# Side-chain chemistry of a minibinder against a plasmid maintenance system killer protein

A protein surface that mixes greasy, charged and polar groups poses an awkward problem: a binder must cover the nonpolar parts without stripping water from charges it cannot pair. This site on the plasmid maintenance system killer protein from Bacteroidota was such a surface, largely helical, with a tryptophan and isoleucines among lysines, an arginine and several amides.

Target sequence: MEITFNDQELADLYEGKKVKNKLFRSNPQLVKQFIKAVNWLRSANKIEQLYQINSLNYEKLVGDWAGYSSVRINSKYRLIFKEIVSDKEPFDVLLIAIKEISNHYK

Starting binder, 69 residues: SKELKKKEKKLKRLYTLWQIQKDDYKILKKIIKNQGDPPSDRQISLLNKLKRMTIENKAKYFALKKELQ

Computed backbone of the complex, before any changes:
């Protein structure tokens, strides 16, 4: 699945570049786990394949976050993203737009 | 000794990494088998990365285990 990042800091982090954000600079394990999660998202041909990866705990969000999805990075953080869907049958997810790393959606 | 304790901690970490990467490799193979289509370039790339990491950490684990005998 093609990945885009809404935040250049996350794009830089995925590419192995240094970033200013203290959270990432002080947590190299979080960065590795983030990259691992993004690699799983990239590997999926169909978004539904993510359900087969139990450690990701893939969820479609509801309420105020309707239209977003998440996967688990670790016990504290989740990766929040939007699924960009084709307007042509069979309405496949064409790409994933990464929004943020969040600790608010356990 | 401190050096022995450090190596024992490293041995445990290598074992854990080896098992996780091996399980991830199996999961991806099962996804590819179940999809009915040939694997994509992205799936092949991740499969190769997981296989390489599994082989490397397995080899490091057994080398260190032998050293500590």
């Amino acid at each position: 699945m093609e990945i885009t990042f809404n935040d250049q800091e996350l794009a830089d982090l995925y590419e192995g570049k240094k970033v200013k954000n203290k959270l990432f600079r002080s947590n190299p394990q979080l960065v590795k786990q983030f990259i691992k999660a993004v690699n799983w998202l990239r590997s999926a041909n169909k978004i539904e394949q993510l359900y087969q990866i139990n450690s990701l705990n893939y969820e479609k969000l509801v309420g105020d976050w309707a239209g977003y999805s998440s996967v688990r990075i670790n016990s504290k953080y989740r990766l929040i993203f939007k699924e960009i869907v084709s307007d042509k049958e069979p309405f496949d997810v064409l790409l994933i737009a990464i929004k943020e790393i969040s600790n608010h959606y356990k | 000794s401190k050096e022995l304790k450090k190596k024992e901690k490293k041995l445990k970490r290598l074992y854990t990494l080896w098992q996780i990467q091996k399980d991830d490799y199996k999961i991806l193979k099962k996804i590819i088998k179940n999809q009915g289509d040939p694997p994509s370039d992205r799936q092949i790339s991740l499969l190769n990365k997981l296989k390489r990491m599994t082989i490397e950490n397995k080899a490091k684990y057994f080398a260190l285990k032998k050293e500590l005998q």

Every structure and binding outcome here was a prediction drawn from a modeled interface, and none was measured. Each mutant was built on, and compared with, the best design at that point, called the template.

## p.Gln35Arg + p.Leu46Asn

For this mutant, predicted binding affinity declined sharply. In the template, binder Gln35 on helix 1 hydrogen-bonded to target Asn45 and Gln49, while binder Leu46 on helix 2 lay against target Asn39, Trp40 and Ser43. The mutant could not be placed reliably. Either the lost amide or a polar group beside the tryptophan might have been responsible.

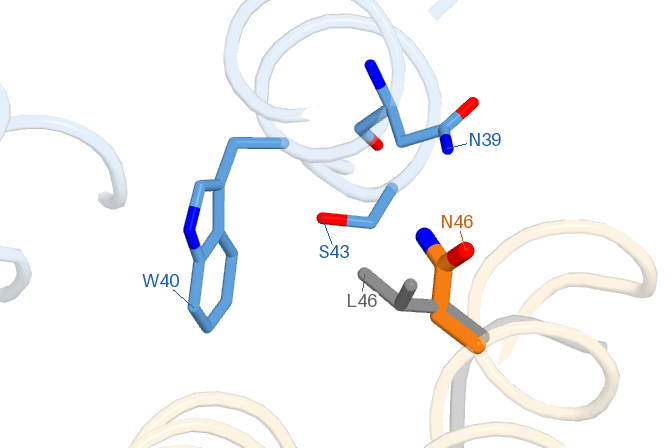
Binder p.Leu46Asn overlaid on the template's pose near target Asn39, Trp40 and Ser43, with the old side chain gray, the new one orange and target residues blue. Throughout, dashed lines are the polar contacts of just the one model drawn; the discussion ignores those that don't recur across predictions.

## p.Ile27Val + p.Gln35Tyr

Modeled affinity fell far below the template's. Binder Ile27, on helix 1, had rested on target Trp40 and Ile53. Valine offered one carbon fewer, and tyrosine could hardly copy the hydrogen bonds of binder Gln35. No dependable pose emerged, and although both mutants so far had replaced Gln35, neither isolated its contribution.

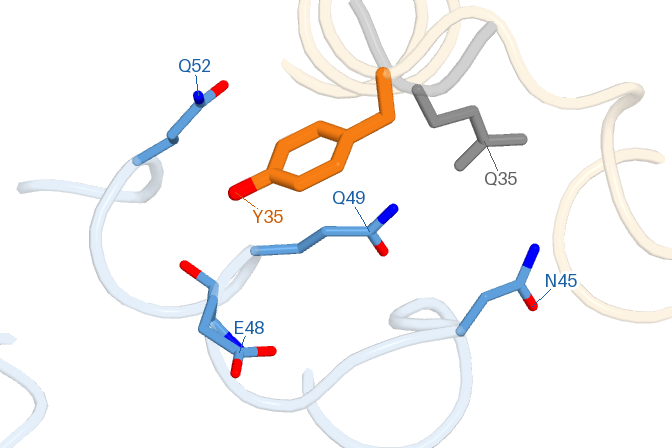
Binder p.Gln35Tyr with target Asn45, Glu48, Gln49 and Gln52.

## p.Arg42Gln

The predicted binding outlook for p.Arg42Gln was negative. Binder Arg42, on helix 2, had touched target Met1 and Arg42, bringing two positive charges close together. Glutamine removed that repulsion, yet the binder's placement became uncertain. Perhaps the shorter, polar side chain gave up useful packing.

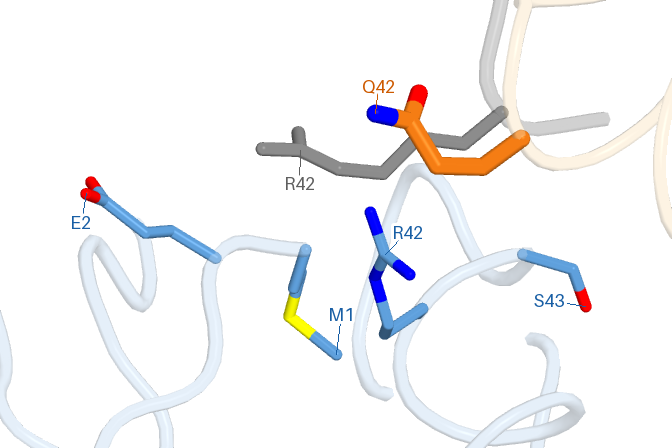
Binder p.Arg42Gln with target Met1, Glu2, Arg42 and Ser43.

## p.Leu50Ile

It seemed that p.Leu50Ile left predicted affinity higher, and this mutant became the template. Neither isomer kept a consistent target contact from this helix 2 position, but binder Arg42 gained a salt bridge to target Glu2. Moving the side-chain branch may have adjusted how the helix sat.

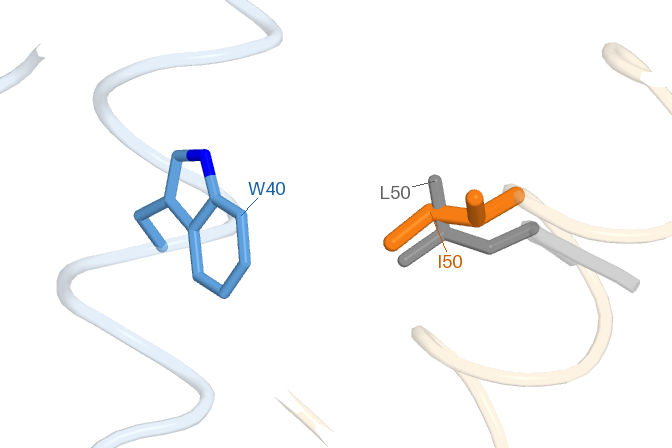
Binder p.Leu50Ile with target Trp40.

## p.Gln21Asp

Computation placed p.Gln21Asp far below the template. Neither glutamine nor aspartate at this helix 1 position engaged the target persistently, and the only gain was a hydrogen bond from binder Arg42 to the backbone of target Met1. The contacts did not explain the drop.

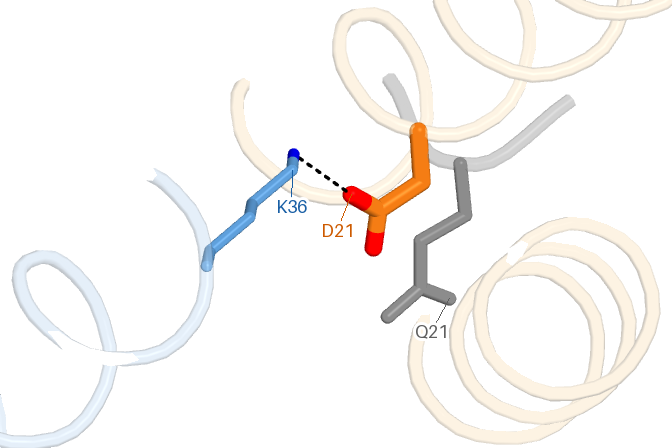
Binder p.Gln21Asp with target Lys36.

## p.Ile50Met

For p.Ile50Met, expected affinity declined. The longer methionine reached target Trp40, but binder Ile27 lost target Ile53, binder Leu46 lost target Ser43, and binder Arg42 lost its salt bridge to target Glu2. The new contact apparently came at the expense of the surrounding fit, and the template kept isoleucine.

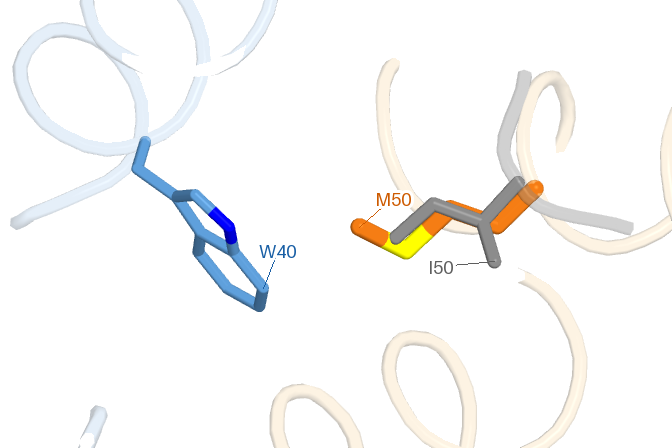
Binder p.Ile50Met with target Trp40.

## p.Ile27Lys

Relative to the template, predicted affinity fell steeply. Binder Ile27 had made a nonpolar contact with target Ile53, whereas the lysine mutant had no trustworthy pose. Burying an unpaired charge is costly, which probably made lysine a poor match here.

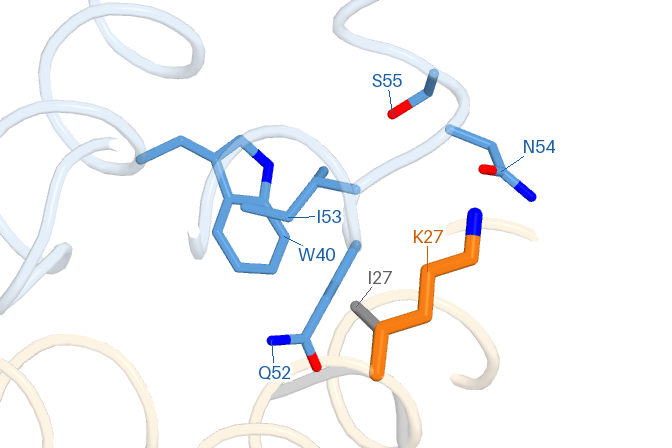
Binder p.Ile27Lys overlaid on the template's pose, with target Trp40, Gln52, Ile53, Asn54 and Ser55.

## p.Arg42Lys + p.Lys49Glu

The computed binding outlook for this pair was strongly negative. Binder Arg42 had paired with target Glu2 and leaned on target Arg42, while binder Lys49, also on helix 2, only grazed target Asn39. The first mutation kept the charge but changed its geometry, and the second reversed a charge. With no reliable pose, neither could be singled out.

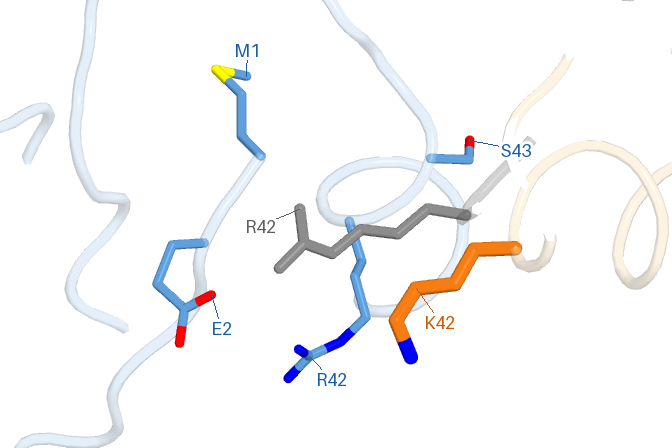
Binder p.Arg42Lys with target Met1, Glu2, Arg42 and Ser43.

## p.Leu17Trp + p.Lys49Met

Together these mutations appeared to leave modeled affinity much higher, and both entered the template. On helix 1, binder Leu17 had lacked a regular partner, whereas Trp17 lay against target Gln29. Binder Met49 exchanged lysine's glancing contact for packing against target Ile35 and Lys36. An uncharged chain plausibly suited this lysine-rich helix, though the two mutations were not separated here.

The pose also shifted. Binder Asp23 and Asp24 gained hydrogen bonds to target Asn54 and Ser55, respectively, and binder Ile27 reached target Asn54. Meanwhile, binder Ile31 left target Gln52 and Ile53, and binder Gln35 lost its bond to target Asn45.

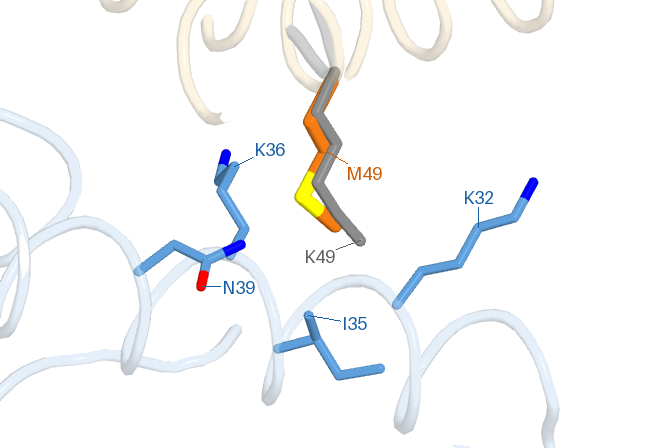
Binder p.Lys49Met, with the old binder overlaid on the new pose, beside target Lys32, Ile35, Lys36 and Asn39.

## p.Gln21Asp

On this template, the prediction ranked p.Gln21Asp above its parent, and it was carried forward. Binder Gln21 had only brushed target Lys36, but Asp21 formed a salt bridge with it. Binder Asp24 also gained a hydrogen bond to target Trp40, and binder Ile50 met target Lys36. The same mutation had fared much worse earlier, so the shifted pose had probably brought a partner within the carboxylate's reach.

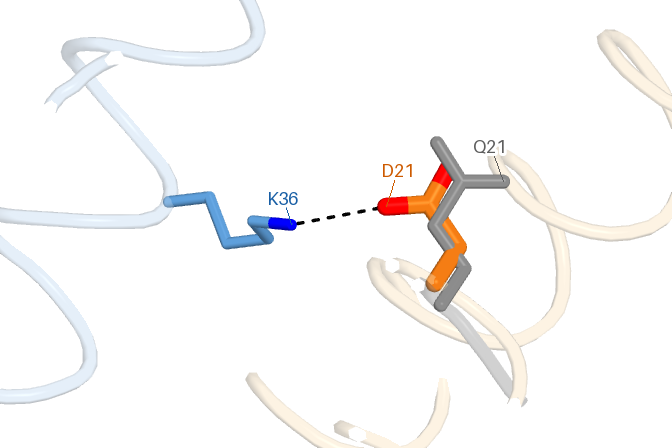
Binder p.Gln21Asp with target Lys36.

## p.Arg42Ile

For p.Arg42Ile, predicted affinity held about steady, and the template was unchanged. Binder Arg42 had bridged to target Glu2 and hydrogen-bonded to the backbone of target Met1 and Arg42. Isoleucine simply nestled against target Asn39, Arg42 and Ser43. Nonpolar packing and relief from repulsion may have offset the lost bonds, a trade that polar glutamine had apparently not managed on the starting design.

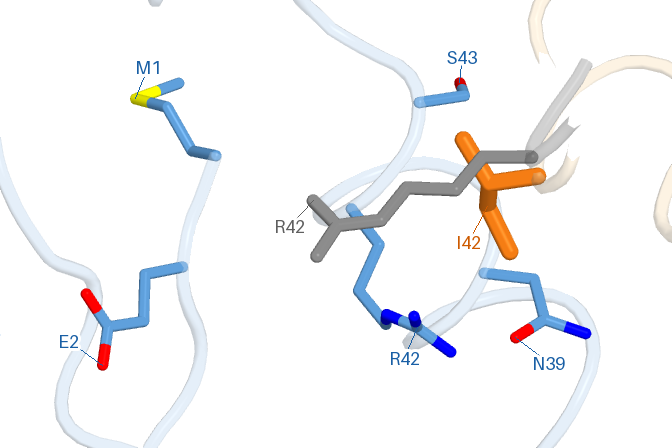
Binder p.Arg42Ile with target Met1, Glu2, Asn39, Arg42 and Ser43.

## p.Met53Arg

With p.Met53Arg, computed affinity dropped far beneath the template's. Binder Met53, on helix 2, had lain across target Lys32, Gln33 and Lys36, and the mutant found no convincing placement. Lysine has a hydrocarbon stem that methionine can pack against, but its charged tip would be expected to repel arginine.

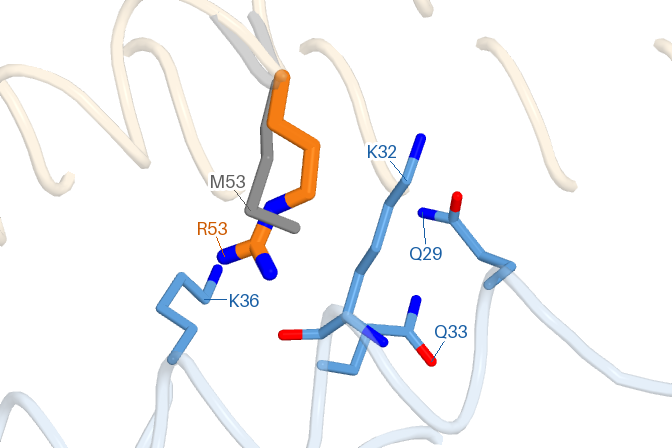
Binder p.Met53Arg overlaid on the template's pose, with target Gln29, Lys32, Gln33 and Lys36.

## p.Asp24Asn + p.Leu28Ile

The modeled binding outlook was markedly negative. On helix 1, binder Asp24 had formed a salt bridge with target Lys36 and hydrogen bonds with target Trp40 and Ser55, while binder Leu28 pressed on that tryptophan. The mutant's pose was unresolved. Asparagine removed the charge and isoleucine altered the packing shape, so either seemingly conservative mutation could have mattered.

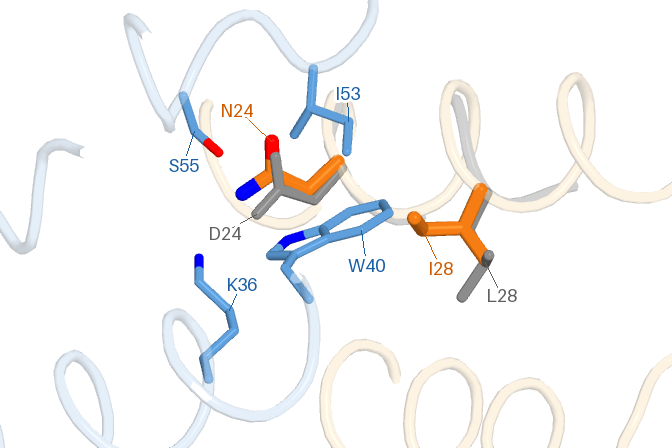
Binder p.Asp24Asn + p.Leu28Ile overlaid on the template's pose, with target Lys36, Trp40, Ile53 and Ser55.

## p.Ile27Met

This mutation seemed to leave predicted affinity about where it was, and it was not kept. Binder Ile27 had sat against target Ile53 and Asn54, whereas methionine only skimmed target Gln52 and Ile53. Binder Asp23 also lost its bond to target Asn54. Set beside the lysine result, this suggested that nonpolar character mattered more here than exact shape.

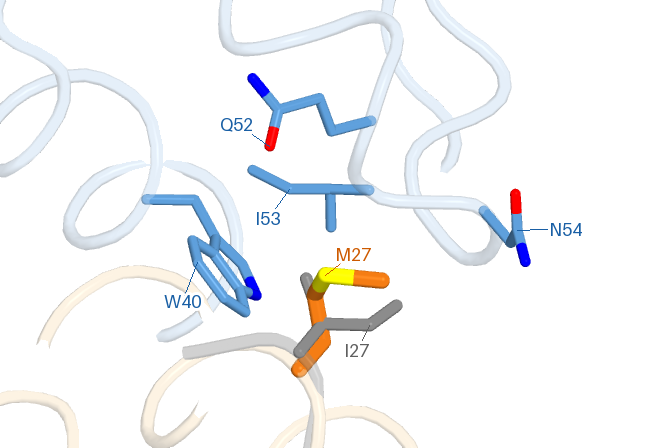
Binder p.Ile27Met with target Trp40, Gln52, Ile53 and Asn54.

## p.Glu8Arg + p.Trp17Asn

Computation put this pair roughly level with the template, which was retained. Binder position 8, on helix 1, had no lasting target contact with either side chain. Binder Asn17 made only faint contact with target Gln29 and Gln33, replacing tryptophan's packing against the former. This hinted that Met49 mattered more in the earlier double mutant, although compensation by binder Arg8 remained possible.

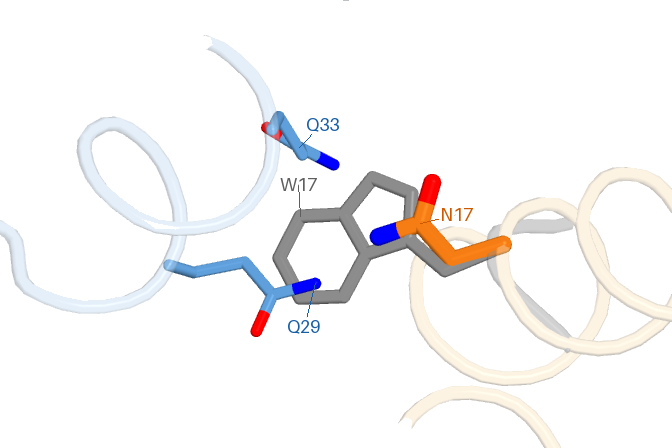
Binder p.Trp17Asn with target Gln29 and Gln33.

## p.Asp23Gly + p.Ile27Leu

For this mutant, expected affinity was essentially unchanged, and neither mutation was adopted. Glycine gave up the hydrogen bond from binder Asp23 to target Asn54, and binder Leu27 kept only the contact with target Ile53. Contacts with target Asn54 again looked dispensable.

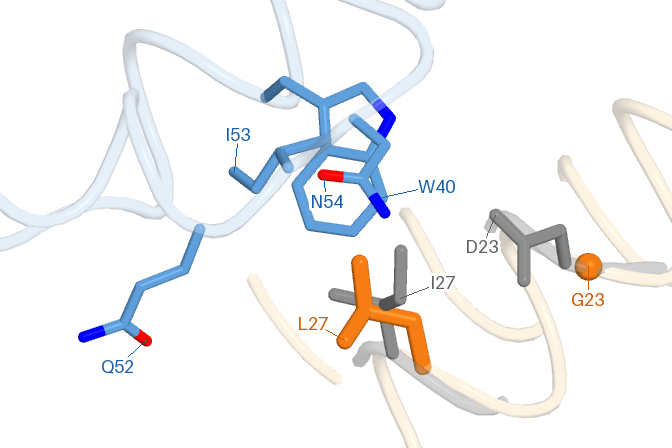
Binder p.Asp23Gly + p.Ile27Leu with target Trp40, Gln52, Ile53 and Asn54.

## What the predictions favored

The best design carried p.Leu17Trp + p.Gln21Asp + p.Lys49Met + p.Leu50Ile. Its interface was modeled with confidence, and its predicted binding was far better than the starting binder's.

Final sequence: SKELKKKEKKLKRLYTWWQIDKDDYKILKKIIKNQGDPPSDRQISLLNMIKRMTIENKAKYFALKKELQ

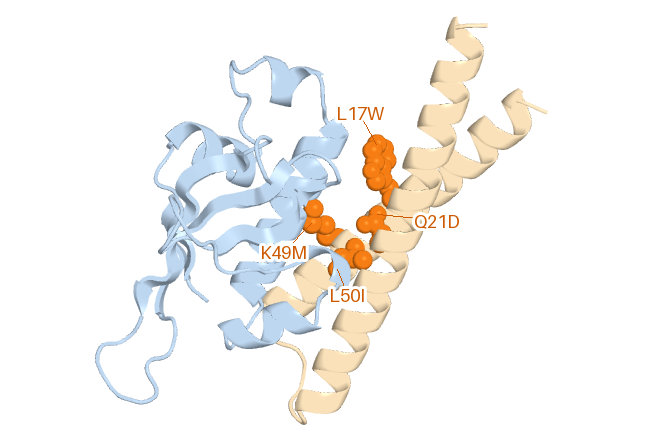
The whole final complex, with the target pale blue, the binder pale orange and side chains that differ from the start as orange spheres.

The predictions favored a binder organized around target Lys36 and Trp40. On binder helix 1, acidic Asp21 and Asp24 paired with the lysine, the former helping only after the pose had shifted. Binder Leu28, Leu46 and Ile50 gave the tryptophan nonpolar cover, with isoleucine preferred to leucine or methionine at position 50. Binder Met49 and Met53 laid flexible, uncharged chains along target Lys32 and Lys36, and binder Glu56, never varied, paired with target Lys32.

The edges were more forgiving. Binder position 27 accepted isoleucine, methionine or leucine, position 42 accepted arginine or isoleucine, and the contacts of positions 17 and 23 appeared optional. The predictions disfavored positive charge at binder positions 27 and 53, and glutamine at 42. On the weaker evidence of paired mutations, they also argued against neutralizing binder Asp24, making position 46 polar or making position 49 acidic.